Q: The target is a YbaB/EbfC DNA-binding family protein from Glycomyces.

Target sequence: MRKSSDRETSASGIAEEARAFIEQMIEFGERSRPLRRLLEPAGIRVQSPGGEAAVVVTGGGVLIGVDFGAGHEDMDQRELAEMLLDAYDSALAEVERRRIESPEKAA

Starting minibinder: SEANRRFEALAREIESPSEALATVRALRRIARRSRDPVEKLGIAIYVAQILRRFPEIVEDPEVREAIREMSRVYREYRR

Modelled complex:
Amino acid sequence: MRKSSDRETSASGIAEEARAFIEQMIEFGERSRPLRRLLEPAGIRVQSPGGEAAVVVTGGGVLIGVDFGAGHEDMDQRELAEMLLDAYDSALAEVERRRIESPEKAA
Amino acid sequence: SEANRRFEALAREIESPSEALATVRALRRIARRSRDPVEKLGIAIYVAQILRRFPEIVEDPEVREAIREMSRVYREYRR
Repeated sequence: MRKSSDRETSASGIAEEARAFIEQMIEFGERSRPLRRLLEPAGIRVQSPGGEAAVVVTGGGVLIGVDFGAGHEDMDQRELAEMLLDAYDSALAEVERRRIESPEKAA
Repeated sequence: SEANRRFEALAREIESPSEALATVRALRRIARRSRDPVEKLGIAIYVAQILRRFPEIVEDPEVREAIREMSRVYREYRR
């Protein structure tokens, strides 16, 4: 029977996994050459319709952040996650709209 | 470095475990949709910074899955 595995996984094993992940990602971030695109300026910020959340992408559509506004505290975290995803999709649509509006092949 | 500082500053905008859970759930889904390993790993750094502030959310099964998925992305990337 795997009784110790269930108990260990829910408490100490998860904490140790998370700690290792955090250390690895922070170390990777310190070495950051491949991450240069993530350091580009924010290009587009899109809020959810009620202003509860927003996402930030670069002009090329790379996600570089989220933030939260008033009204979100009444939402279930699953609803809030869907709202963030909707905002992200809107940001990508705006990236594409700006690409189309660039003066290039109108003539 | 600049990447860690940016994502640390963004993680400071999160003020509750509920916000942290919502953010990590959304970030996991966005990372899965991305075809760009650099974007995926940037998301992983952001998640790591959130977890530093809100370690209690690691008990959520979806957060645990996100950690494992992003760890696999990192392992594949550094080859």

A: All structures here, and all verdicts on binding, are computed rather than measured.

Q: Binder I45 rests against target M25 and L35. Would I45M be expected to raise or lower binding?

A: Neither, most likely, so the starting design remains the parent, the best so far. Methionine keeps both contacts and adds target F28, but a few contacts fade elsewhere. One hydrophobic side chain seems to serve as well as the other.

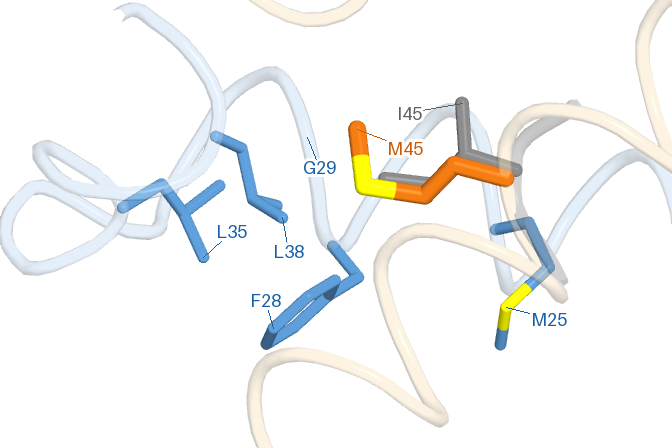
I45M near target M25, F28 and L35, with the old side chain gray, the new one orange and target residues blue. These views use one predicted model apiece and draw its polar contacts as dashes; the description keeps to bonds found in a majority of the models.

Q: Binder R6 touches target L39 and hydrogen-bonds to the backbone of L38, L39 and E40. Binder I30 sits against target L63, L85 and Y88. Does the R6W, I30G mutant outperform the parent?

A: No, it is predicted to underperform. Tryptophan touches target L39 and I64 but makes none of those hydrogen bonds, while glycine has no lasting contact and may loosen its helix. Either could be responsible.

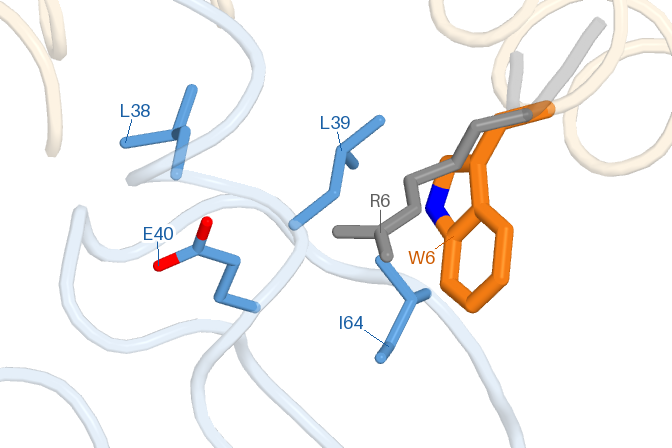
R6W beside target L38, L39, E40 and I64.

Q: Is R6Y alone, replacing that same backbone-binding arginine, likely to gain or lose affinity?

A: Likely neither, and the parent stays. Tyrosine keeps the hydrogen bond to target E40 and lies against L39 and I64. An aromatic ring can fit here, which casts some suspicion on I30G in the previous mutant.

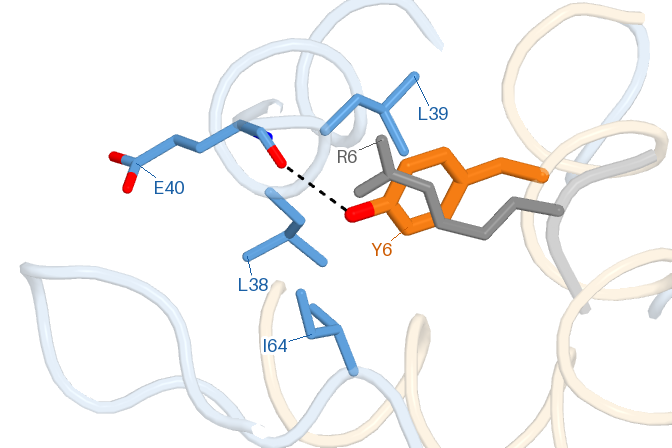
R6Y beside target L38, L39, E40 and I64.

Q: Binder F7 contacts target L38, and binder I30 has its three hydrophobic partners. Does F7Y with I30K compromise binding?

A: Yes, severely, by prediction. Tyrosine hydrogen-bonds to the target's L38 backbone and touches P41, while lysine leaves all three partners and only grazes target T58. A charge probably suits that greasy patch poorly, though this pair cannot separate the two effects.

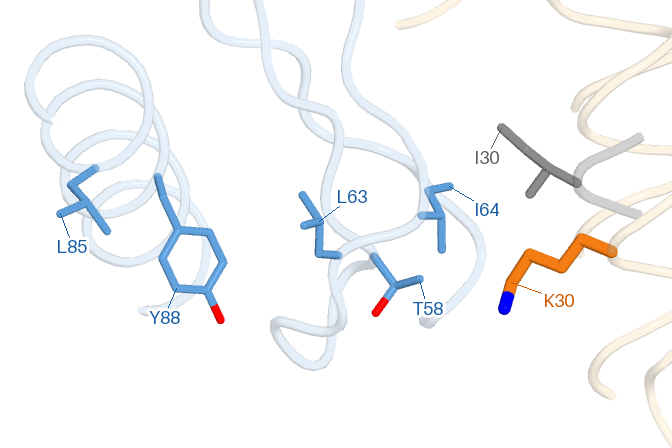
I30K with target T58, L63, L85 and Y88.

Q: Binder A26 meets target A81 and L84, and binder G42 just brushes target L35 and L38. Would A26W with G42W be expected to raise or lower binding?

A: Lower it sharply, most likely. W26 reaches target V55, L63, V66, L84, L85 and Y88, and W42 reaches L35, L38 and V62 through I64. Yet binder R6 loses its hold on target L38 and L39. So much bulk may wedge the helices out of place.

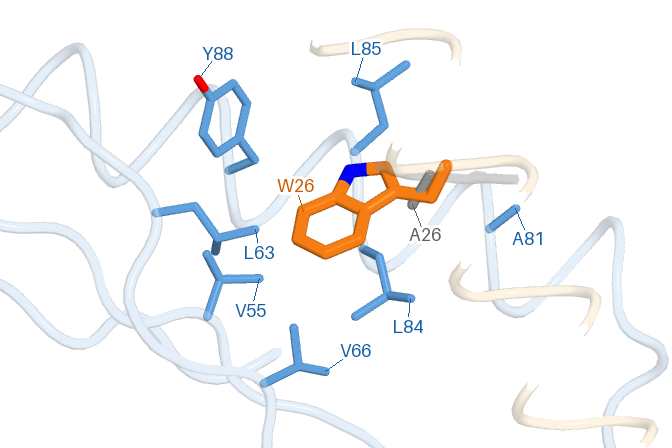
A26W among target V55, L63, V66, L84, L85 and Y88.

Q: Binder S71 has only a glancing contact with target F21. Does S71Y, together with I30M at the patch of target L63, L85 and Y88, outperform the parent?

A: No, the model has it underperforming. Methionine keeps the patch and adds target L84, while tyrosine lies against target F21 and hydrogen-bonds to Q24. These added contacts do not explain the decline.

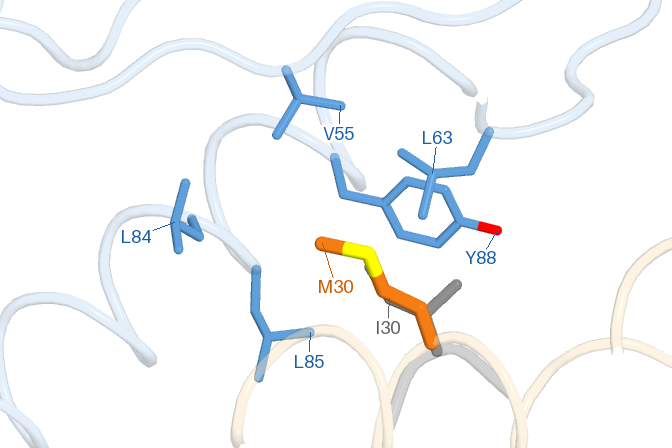
I30M with target L63, L84, L85 and Y88.

Q: Binder L41 leans on target F28. Is L41Q, combined with I30A at that same patch, likely to gain or lose affinity?

A: Likely to lose it. Alanine retains only target Y88. Glutamine still meets F28, but binder A44 slips off target F21. Both substitutions remove hydrophobic surface, so either may contribute.

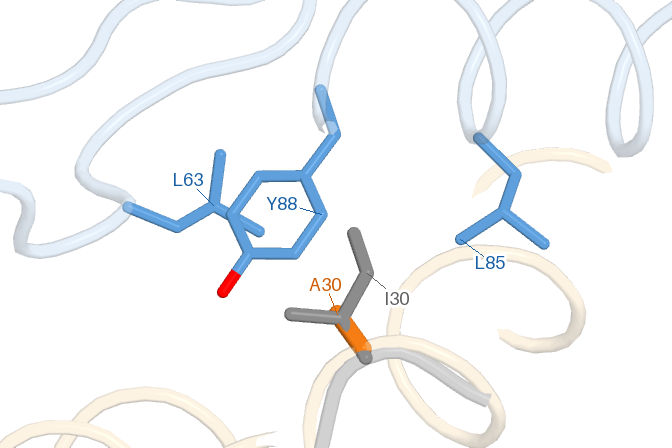
I30A facing target L63, L85 and Y88.

Q: Binder R64 touches target I14, and binder Y77 touches target F28. Does R64Q with Y77F compromise binding?

A: No, it is predicted to match the parent, which is kept. Both contacts survive, suggesting that neither needs the arginine's charge or the tyrosine's hydroxyl.

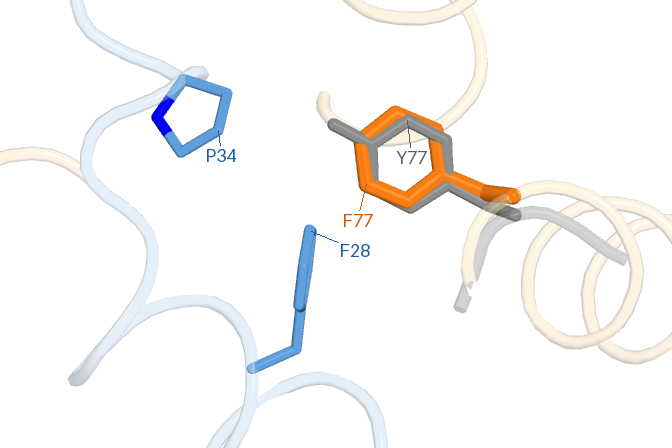
Y77F near target F28 and P34.

Q: Binder T23 sits against target V66. Would T23F be expected to raise or lower binding?

A: Lower it, most likely. The ring adds target F68, but binder E2, R6 and L21 lose contacts with target L39, L38 and Q77, respectively. A large residue here may shift how the binder sits.

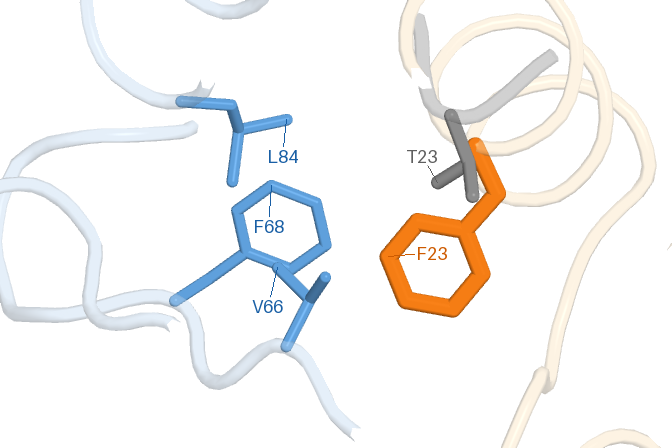
T23F near target V66, F68 and L84.

Q: Binder A3 skims target G29, L35 and L39. Does A3S, with I30L against target L63, L85 and Y88, outperform the parent?

A: No, it is expected to underperform. Both new residues keep the old partners, so the contacts offer no explanation. Isoleucine's shape might matter, or serine might suit its mostly nonpolar surroundings less well.

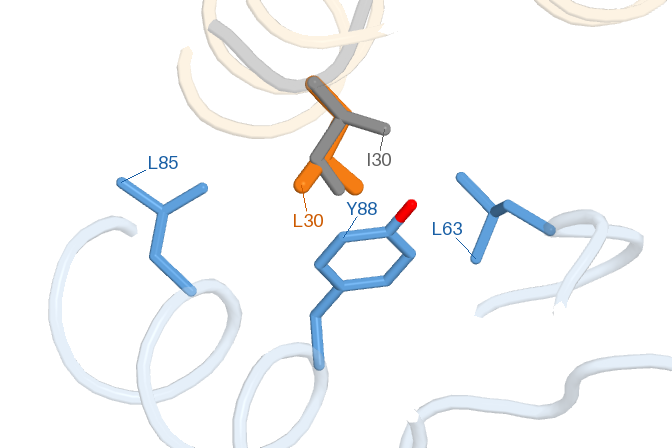
I30L with target L63, L85 and Y88.

Q: Binder S18 scarcely reaches target Q77, and binder Q49 lies on target I26. Is S18R with Q49F likely to gain or lose affinity?

A: Likely to gain it, and this mutant becomes the parent. Arginine hydrogen-bonds to target H72 and the backbone of H72 and M75, and rests along E73 and Q77. Phenylalanine gives target I26 a nonpolar partner, although binder N4 stops packing there. Either substitution could supply the gain.

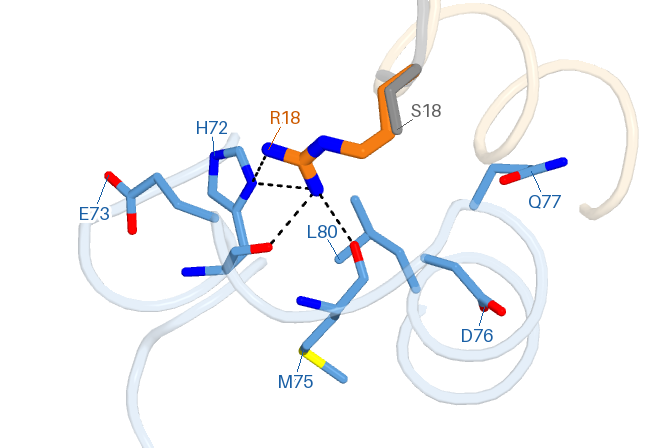
S18R with target H72, E73, M75 and Q77.

Q: Binder V58 contacts target I14 and A18. Does V58I compromise the new parent's binding?

A: No, the two match in the predictions, and valine stays. Isoleucine keeps only target A18, so the extra carbon apparently buys nothing.

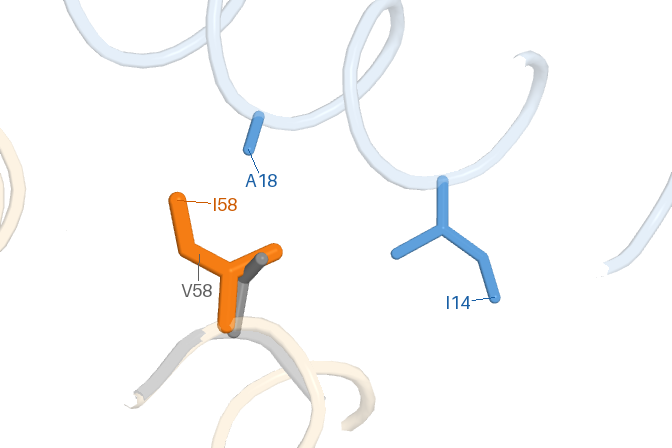
V58I beside target I14 and A18.

Q: Binder S1 hydrogen-bonds to the target's G29 backbone, and both touches and hydrogen-bonds to E30. Would S1I be expected to raise or lower binding?

A: Lower it, most likely. Only a backbone hydrogen bond to E30 remains, though binder R6 gains target I64. The loss of serine's hydroxyl and its bond to G29 is a plausible cause.

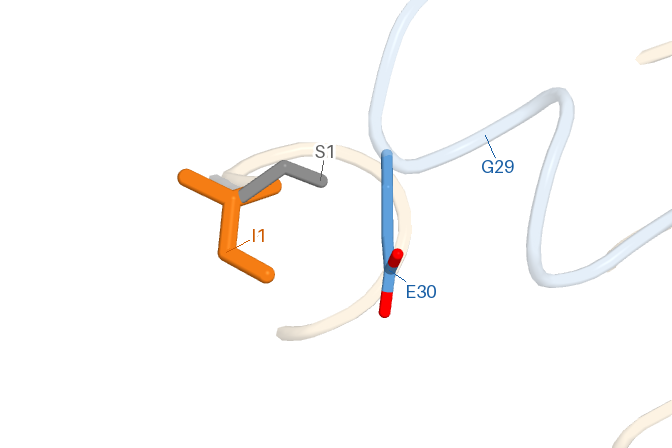
S1I beside target G29 and E30.

Q: In this parent, binder F7 hardly touches target L38. Does F7Y alone outperform it?

A: Yes, it is predicted to, and it becomes the parent. Tyrosine settles against target L39, while binder E2 leaves that residue and binder R6 gives up two backbone hydrogen bonds. Better seating of the ring may outweigh those losses. This also points to I30K as the earlier pair's problem, although the parent differed then.

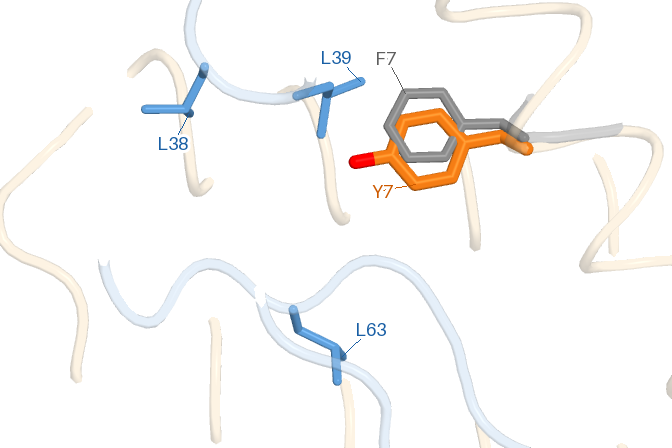
F7Y near target L38, L39 and L63.

Q: Binder V38 nestles against target P34, L35 and L38. Is V38L likely to gain or lose affinity?

A: Likely neither, so valine is retained. Leucine keeps target P34 and L35 and exchanges target L38 for R37, apparently an even trade.

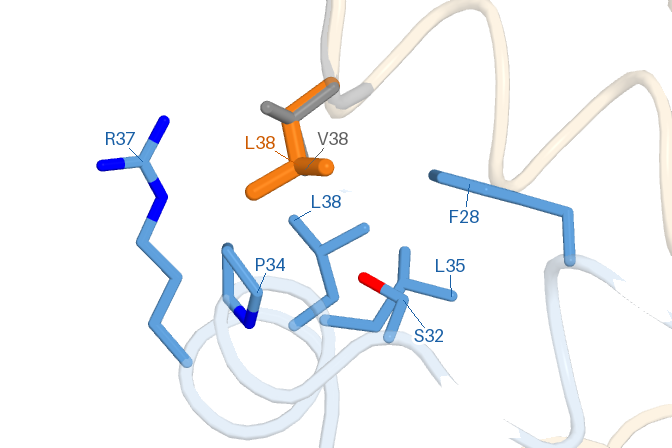
V38L with target P34, L35, R37 and L38.

Q: Binder A22 fits against target Q77, L80 and A81, and binder Y74 covers target Q24, M25 and F28. Does A22I with Y74L compromise binding?

A: Yes, the predicted loss is large. Isoleucine trades target A81 for F68, and leucine misses Q24. Binder R18 also loses its bond to the target's H72 backbone, and contacts around binder R6 and Y7 rearrange. Crowding at 22, the missing ring at 74, or both could be responsible.

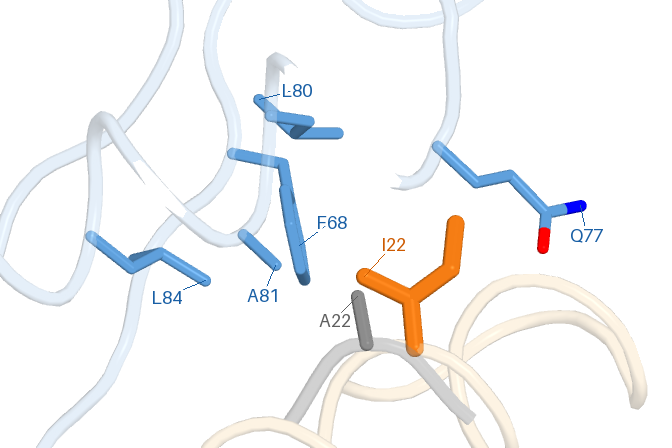
A22I among target F68, Q77, L80 and A81.

Q: Binder R64 touches target I14, while binder E65 has no lasting target contact. Would R64Q with E65R be expected to raise or lower binding?

A: Neither, most likely, and the parent stands. Glutamine keeps I14 and the new arginine finds no partner. Contacts shuffle along the binder's first helix, but these two charges seem to matter little.

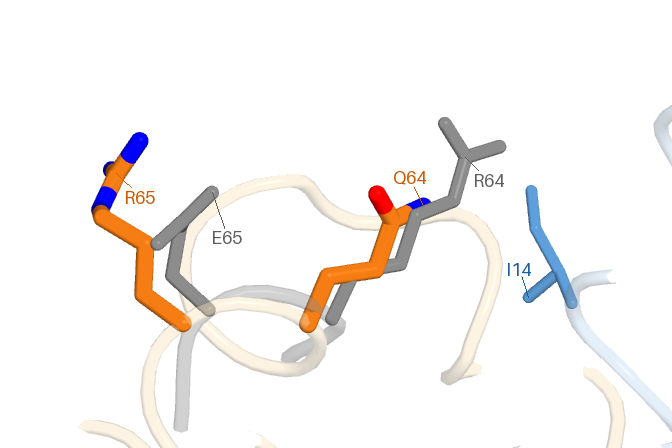
R64Q and E65R, shown with target I14.

Q: Does Y74N, replacing the binder's ring over target Q24, M25 and F28, outperform the parent?

A: No, it is predicted to underperform by a wide margin. Asparagine holds only M25, and binder Y7 and R33 lose target L39 and Y88, respectively. Tyrosine's broad surface probably anchors this region, which would fit the Y74L mutant too.

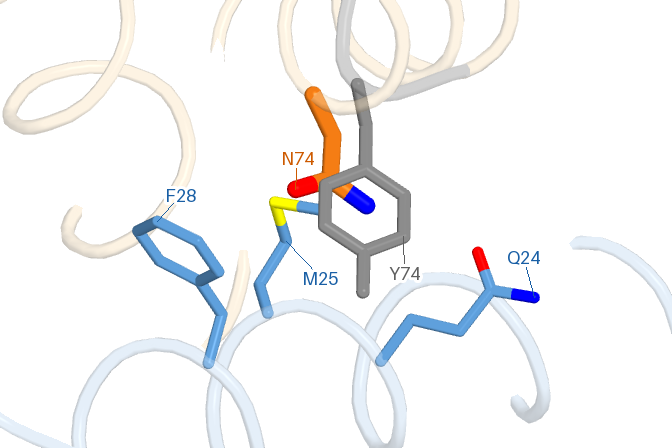
Y74N facing target Q24, M25 and F28.

Q: Binder Y46 hydrogen-bonds to the target's V66 backbone. Is Y46S likely to gain or lose affinity?

A: Likely neither, and tyrosine is kept. Serine makes no lasting contact and a few others fade, but binder E13 now hydrogen-bonds to that backbone and binder L10 gains target L63, perhaps compensating.

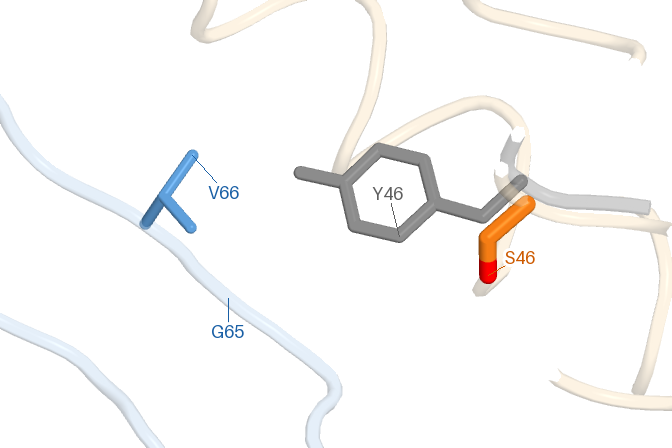
Y46S near target G65 and V66.

Q: Which design comes out best overall?

A: The one carrying F7Y, S18R and Q49F, which is predicted to bind far better than the start, with a confidently modelled interface.

Its sequence: SEANRRYEALAREIESPREALATVRALRRIARRSRDPVEKLGIAIYVAFILRRFPEIVEDPEVREAIREMSRVYREYRR

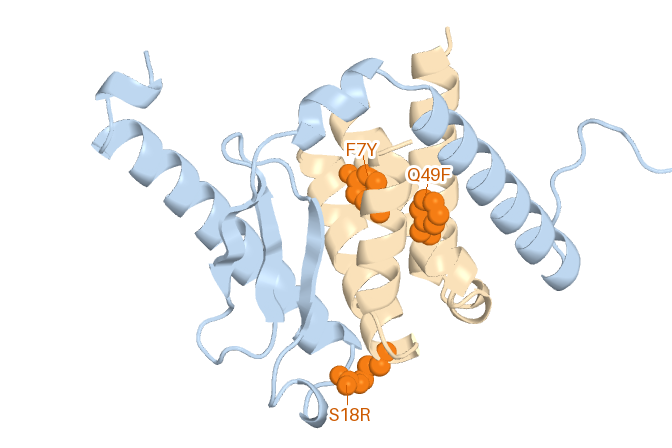
The whole final complex, with the target pale blue, the binder pale orange and the side chains that differ from the start as orange spheres.

Q: What does this target want from a binder?

A: The predictions favor hydrophobic cover for the target helix bearing F21, I22, M25, I26 and F28. Binder positions 41, 44, 45, 48, 49 and 51 provide it, along with Y74, where the large ring has the clearest support. They also favor isoleucine at binder 30 against target L85 and Y88, though it was never changed alone, and tyrosine at binder 7 against target L39.

At the polar edges, they favor serine at binder 1 by target G29 and E30, and arginine at binder 18 by target H72, whose predicted benefit cannot be separated from that of Q49F. Binder positions 6, 38, 45, 46, 58, 64, 65 and 77 appear to tolerate the substitutions tried.

They disfavor shrinking binder 74, putting a charge or a tiny residue at 30, and adding bulk at 23 or, on evidence from paired substitutions only, at 22, 26 and 42. A side chain that touches more of the target often comes with contacts lost elsewhere.